# Antibody Fv variants against a DUF1871 domain-containing protein

The target is a DUF1871 domain-containing protein from Bacillales.

Target sequence: MDTIEINHFAADLLERWDPFDQGPGAYETEIADVIAALHEAAHPSELAERIRLIYEHSYEFWIPHEVCMDISYKLIALKYGAGSPL

Starting Fv, numbered sequentially along each chain: VH: EVQLVQSGAEVKKPGASVKVSCKASGYTSPFSSIHWVRQAPGQGLEWIGGIQTDYGIAFYRRKFQGRVTMTADTSTSTVYMELSSLRSEDTAVYYCARAFGLLFRFDYWGQGTLVTVSS VL: DVQVTQSPSSLSASVGDRVTITCRSSESLSNRKGVSYFSWYLHKPGKAPQLLIYEVSNRASGVPDRFSGSGSGTDFTLTISSLQPEDFATYYCQQRRGSSVTFGQGTKVEIK

All structures and changes in binding here are computed, not measured.

## Variant 1: VL K33H

Problem: Histidine replaces VL Lys33 in CDR-L1. The starting Fv, our incumbent, has no reliable pose on the target, so its contacts are unknown. Does the swap compromise predicted binding?

Solution: Yes, it does. This variant cannot be placed reliably either, so no contacts explain the loss.

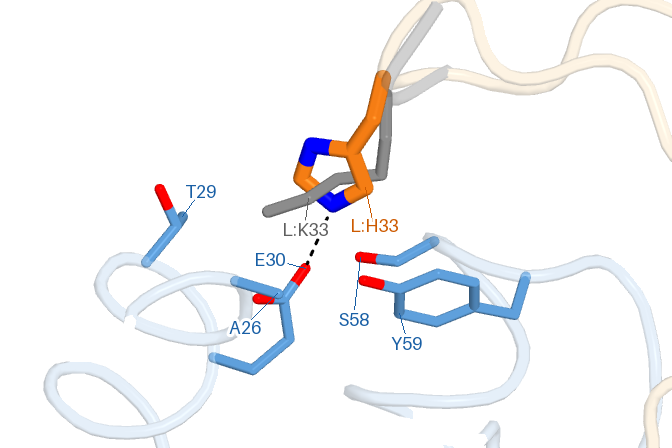
VL K33H, with the old side chain gray, the new one orange, and target residues including Glu30, Ser58 and Tyr59 blue. Only one of the repeated predictions is pictured each time, with dashes for its possible hydrogen bonds; the description keeps to bonds found in a majority of the models.

## Variant 2: VL G98V

Problem: If valine replaces VL Gly98 in CDR-L3, does the modelled binder hold on any differently?

Solution: Not really, and the incumbent stays. Valine only grazes target Phe61 and Trp62, perhaps too lightly to matter.

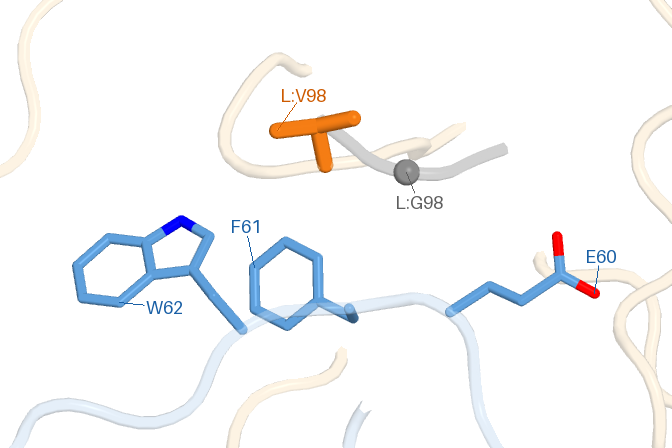
VL G98V with target Glu60, Phe61 and Trp62.

## Variant 3: VH L102K and VL R32Y

Problem: VH Leu102 in CDR-H3 becomes a charged lysine, and VL Arg32 in CDR-L1 becomes tyrosine. Would you keep this variant or drop it?

Solution: Drop it; predicted binding suffers. With two swaps and no dependable pose, neither can be singled out.

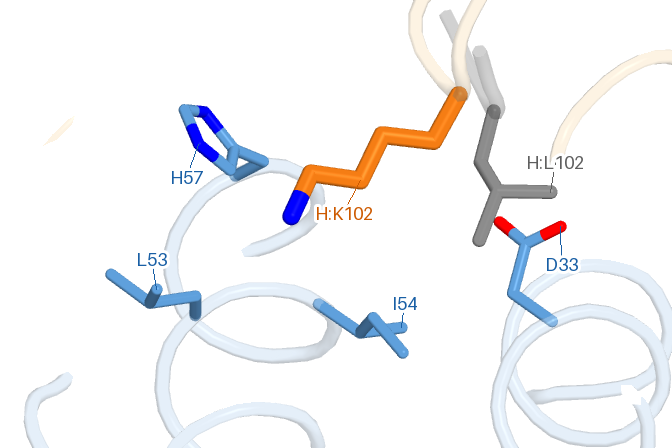
VH L102K, with the old binder laid onto the new pose, and target Asp33, Leu53, Ile54 and His57.

## Variant 4: VH L103Y

Problem: VH Leu103 in CDR-H3 gives way to a larger, aromatic tyrosine. Any binding penalty?

Solution: Yes, a predicted penalty. The ring may be too bulky, but the pose is too uncertain to tell.

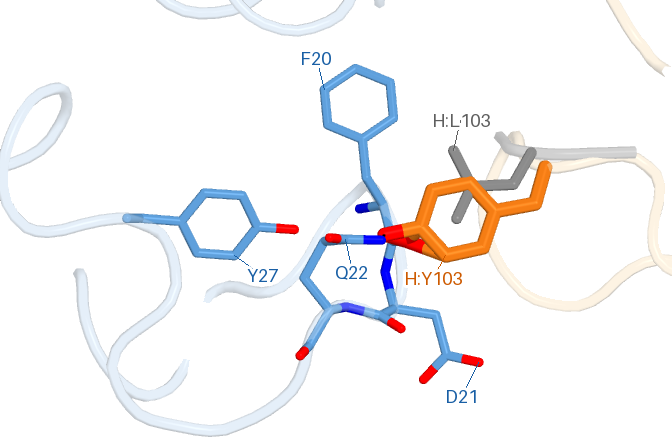
VH L103Y with target Phe20, Asp21, Gln22 and Tyr27.

## Variant 5: VL R32G and VL G98R

Problem: VL Arg32 becomes glycine and VL Gly98 becomes arginine, moving a positive charge from CDR-L1 to CDR-L3. Does this compromise binding relative to the incumbent?

Solution: Yes, binding is predicted to weaken. The pose remains unresolved, and so does the cause.

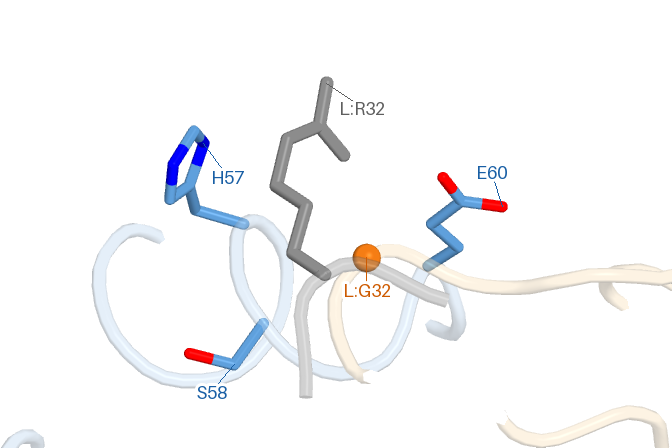
VL R32G with target His57, Ser58 and Glu60.

## Variant 6: VH I57S

Problem: If a small, polar serine replaces VH Ile57 in CDR-H2, does the binder grip the target any differently?

Solution: Not really; the prediction is about the same, and isoleucine stays. Serine just brushes target Glu66 and probably contributes little.

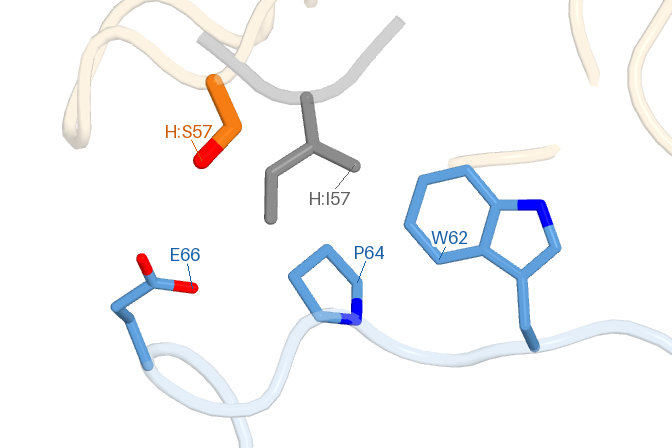
VH I57S with target Trp62, Pro64 and Glu66.

## Variant 7: VH G101V and VL K33M

Problem: VH Gly101 in CDR-H3 becomes valine and VL Lys33 becomes methionine, making both loops more hydrophobic. Keep the pair or drop it?

Solution: Drop it; computed binding suffers. There is no trustworthy pose to inspect. Losing the lysine may matter, as in variant 1, but the valine could also contribute.

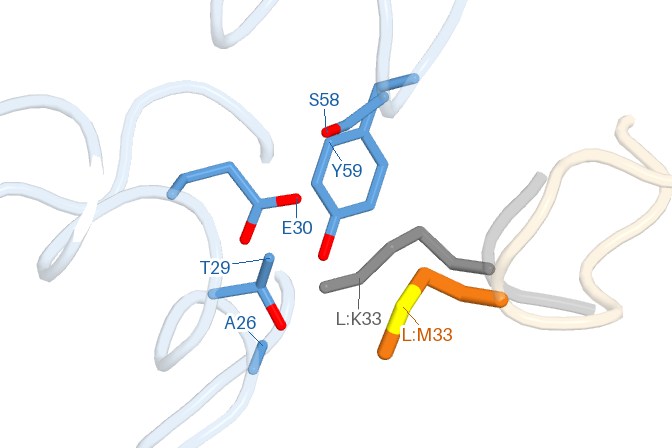
VL K33M with target Ala26, Glu30, Ser58 and Tyr59.

## Variant 8: VL V35L and VL S99N

Problem: VL Val35 in CDR-L1 grows to leucine, and VL Ser99 in CDR-L3 to asparagine. Any predicted binding penalty?

Solution: None, and no bonus either, so the incumbent stands. Both swaps are fairly conservative, and the binder's placement remains uncertain.

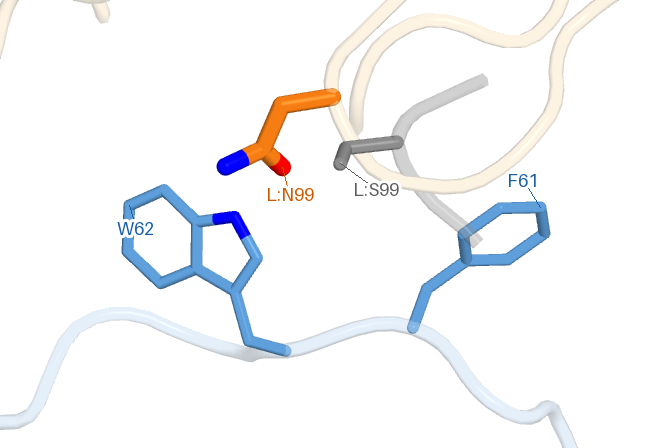
VL S99N with target Phe61 and Trp62.

## Variant 9: VH L102F and VL E55D

Problem: VH Leu102 becomes phenylalanine, while VL Glu55 in CDR-L2 shortens to aspartate. Does this compromise predicted binding?

Solution: No, it roughly matches the incumbent, which stays. VH Phe102 makes a backbone-to-backbone hydrogen bond with target Pro19 and nestles against Pro19, Phe20, Phe61, Ile63 and Pro64. VL Asp55 hardly reaches target Gln22. The contacts do not explain why this hydrophobic fit brings no gain.

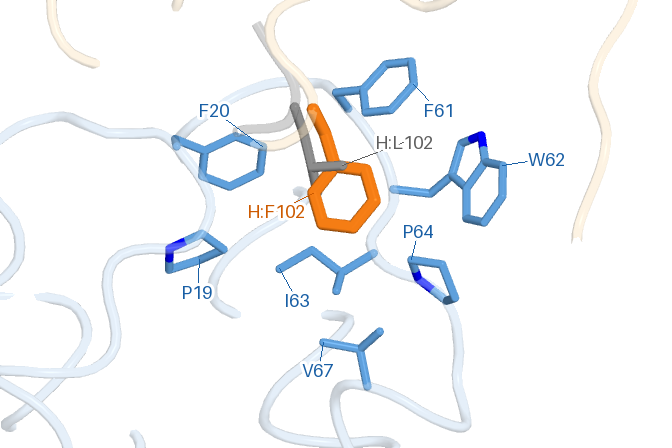
VH L102F with target Pro19, Phe20, Phe61, Ile63 and Pro64.

## Variant 10: VH L103N

Problem: If we swap VH Leu103 for asparagine, similar in size but polar, does the binder hold on any differently?

Solution: Yes, it is predicted to hold on far better, and this variant becomes the incumbent. VH Asn103 hydrogen-bonds to the backbone of target Phe20. A compact amide may suit the exposed backbone of this target loop better than either leucine, whose side chain cannot hydrogen-bond, or the bulkier tyrosine.

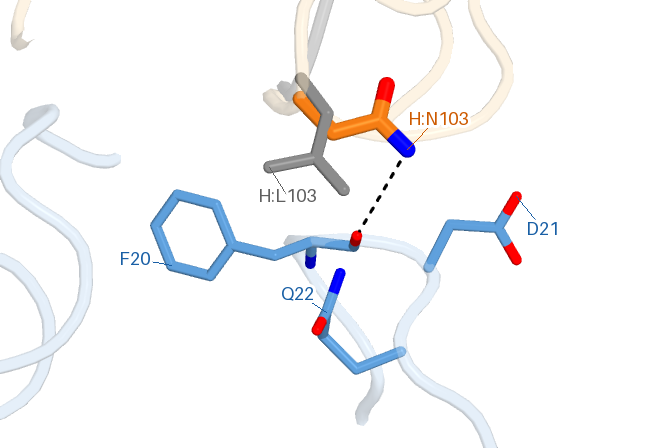
VH L103N with target Phe20, Asp21 and Gln22.

## Variant 11: VH G101S and VL Y37F

Problem: VH Gly101, which skims target Pro19, Phe20 and Asp21, becomes serine. VL Tyr37 in CDR-L1, in faint contact with target Phe20, Gln22 and Tyr59, becomes phenylalanine. Would you keep this variant or drop it?

Solution: Keep it; predicted binding improves, and both swaps join VH L103N in the incumbent. VH Ser101 rests against target Phe20 and Asp21, and VL Phe37 against target Phe20, Gln22 and Tyr59.

Elsewhere, VH Leu102 gains packing with target Pro19, VL Asn31 meets target Tyr59, and VL Arg32 forms a backbone-to-backbone hydrogen bond with target Ser58. In exchange, VH Gln52 eases off target Pro64, and VH Phe59 off target Phe61 and Trp62. A closer fit around target Phe20 and Tyr59 may explain the gain, though neither swap can claim it alone.

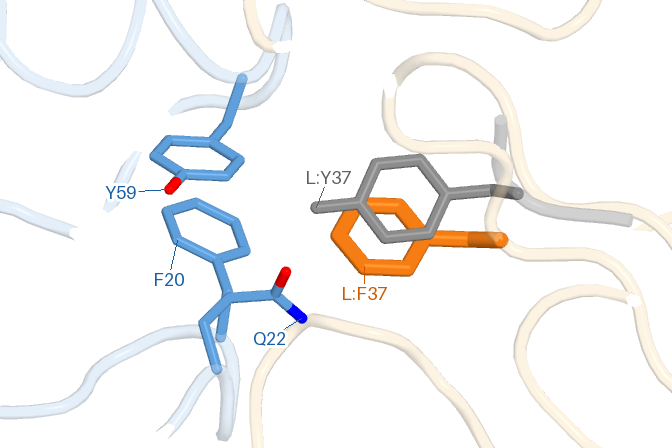
VL Y37F with target Phe20, Gln22 and Tyr59.

## Variant 12: VL K33N and VL S99A

Problem: VL Lys33 becomes asparagine and VL Ser99 becomes alanine. The lysine forms a salt bridge with target Glu30, hydrogen-bonds to the backbone of target Ala26, and lies along target Glu30, Ser58 and Tyr59. The serine contacts target Phe61. Any binding penalty?

Solution: Yes, a computed penalty, so neither swap is kept. VL Asn33 hydrogen-bonds to target Glu30, Tyr59 and the Ser58 backbone, and VL Ala99 sits against target Trp62. VH Phe59 regains target Trp62, and VH Asn103 recovers its bond to target Phe20, which the incumbent lacks. The lost salt bridge may outweigh all this, although the alanine's effect is not isolated.

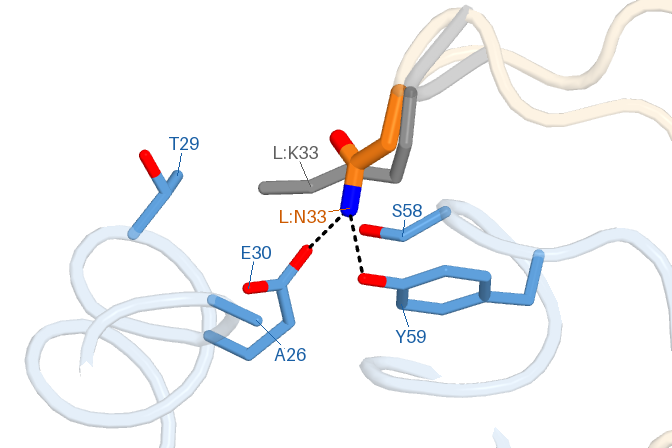
VL K33N with target Ala26, Glu30, Ser58 and Tyr59.

## Variant 13: VH L102I

Problem: VH Leu102 sits among target Pro19, Phe20, Phe61 and Ile63, its backbone hydrogen-bonded to that of Pro19. Does changing it to isoleucine compromise binding?

Solution: No, the prediction about matches the incumbent, and leucine stays. Isoleucine keeps the same contacts, while VH Phe59 picks up target Trp62. This hydrophobic patch seems to accept either branching pattern.

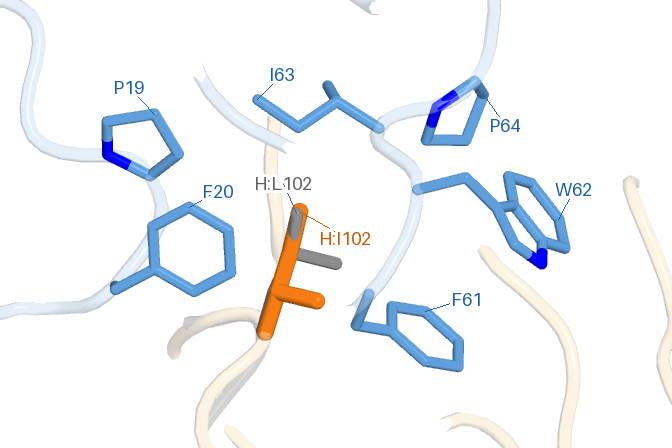
VH L102I with target Pro19, Phe20, Phe61 and Ile63.

## Variant 14: VH Q52F and VL R96A

Problem: VH Gln52 in CDR-H2, which only brushes target Pro64 and Val67, becomes phenylalanine. VL Arg96 in CDR-L3, which leans on target Phe61, becomes alanine. Does the binder hold on any differently?

Solution: Yes, it is predicted to hold on better, and both swaps enter the incumbent. VH Phe52 packs against target Trp62 and Pro64, while VL Ala96 scarcely reaches target Phe61. VL Phe37 now meets that Phe61, VH Phe59 meets target Trp62, and VL Asn31 hydrogen-bonds to the backbone of target Tyr59. VH Ser101 loses its packing with target Asp21.

The new ring may cover nonpolar surface better than glutamine, and trimming the arginine may let its neighbours settle. Either or both could be responsible.

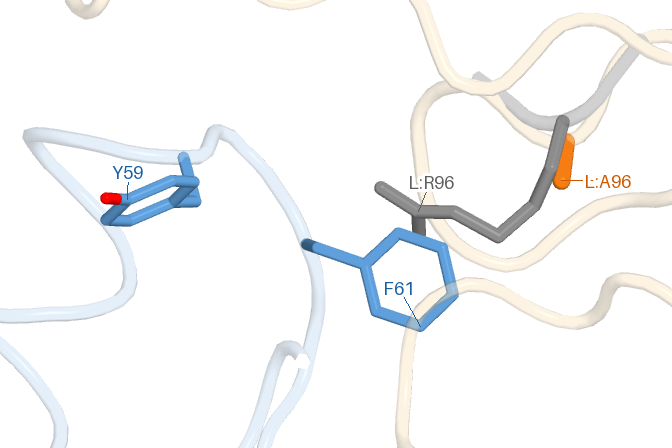
VL R96A with target Tyr59 and Phe61.

## Variant 15: VL S99K

Problem: VL Ser99 touches target Phe61 and hydrogen-bonds to the backbone of target Trp62. Would you keep a lysine here or drop it?

Solution: Either way; predicted binding hardly shifts, and serine stays. Lysine lies against target Trp62, whose backbone now bonds to that of VL Gly98. The new contacts plausibly offset the lost ones.

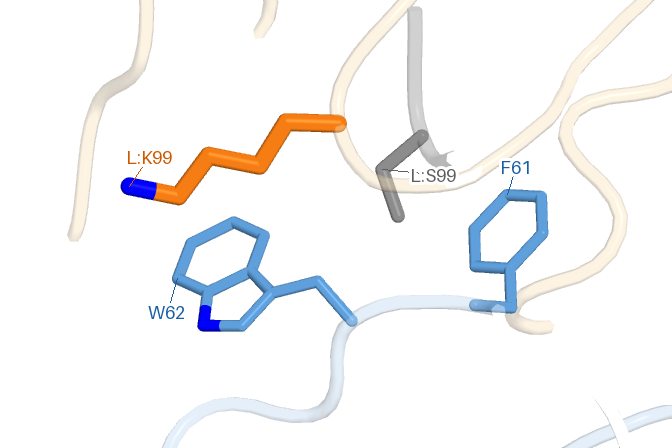
VL S99K with target Phe61 and Trp62.

## The resulting design

Variant 14 ranks highest, with far better predicted binding than the start and a confidently modelled interface. It carries VH Q52F, G101S and L103N, plus VL Y37F and R96A.

Its sequence: VH: EVQLVQSGAEVKKPGASVKVSCKASGYTSPFSSIHWVRQAPGQGLEWIGGIFTDYGIAFYRRKFQGRVTMTADTSTSTVYMELSSLRSEDTAVYYCARAFSLNFRFDYWGQGTLVTVSS VL: DVQVTQSPSSLSASVGDRVTITCRSSESLSNRKGVSFFSWYLHKPGKAPQLLIYEVSNRASGVPDRFSGSGSGTDFTLTISSLQPEDFATYYCQQARGSSVTFGQGTKVEIK

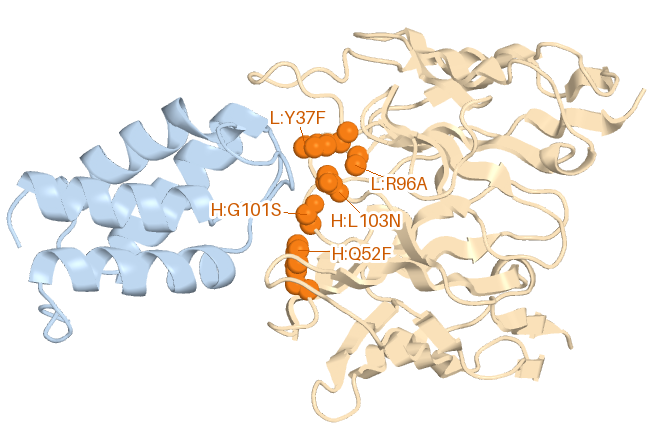
The whole final complex, with the target pale blue, the binder pale orange, and side chains that differ from the start as orange spheres.

## What this target wants from a binder

The predictions favor a hydrophobic centre. Leucine or isoleucine at VH 102 fits among target Pro19, Phe20, Phe61 and Ile63. Around it, VL Phe37 covers target Phe20, Tyr59 and Phe61, while VH Phe52 and Phe59 meet target Trp62. Small side chains, VH Ser101 and VL Ala96, are compatible with this packing, though neither is tested alone. The clearest single preference is for compact, polar asparagine at VH 103.

At the rim, the models pair positive side chains with the target's acids: VL Lys33 with Glu30, VL Arg32 and Arg97 with Glu60, and VH Arg105 with Asp21. VL 99 appears more tolerant, accepting serine or lysine.

The predictions argue against leucine or tyrosine at VH 103, and against replacing VL Lys33, since every variant without it fares worse. Removing VL Arg32 or putting lysine at VH 102 also looks risky, though that evidence comes only from paired swaps.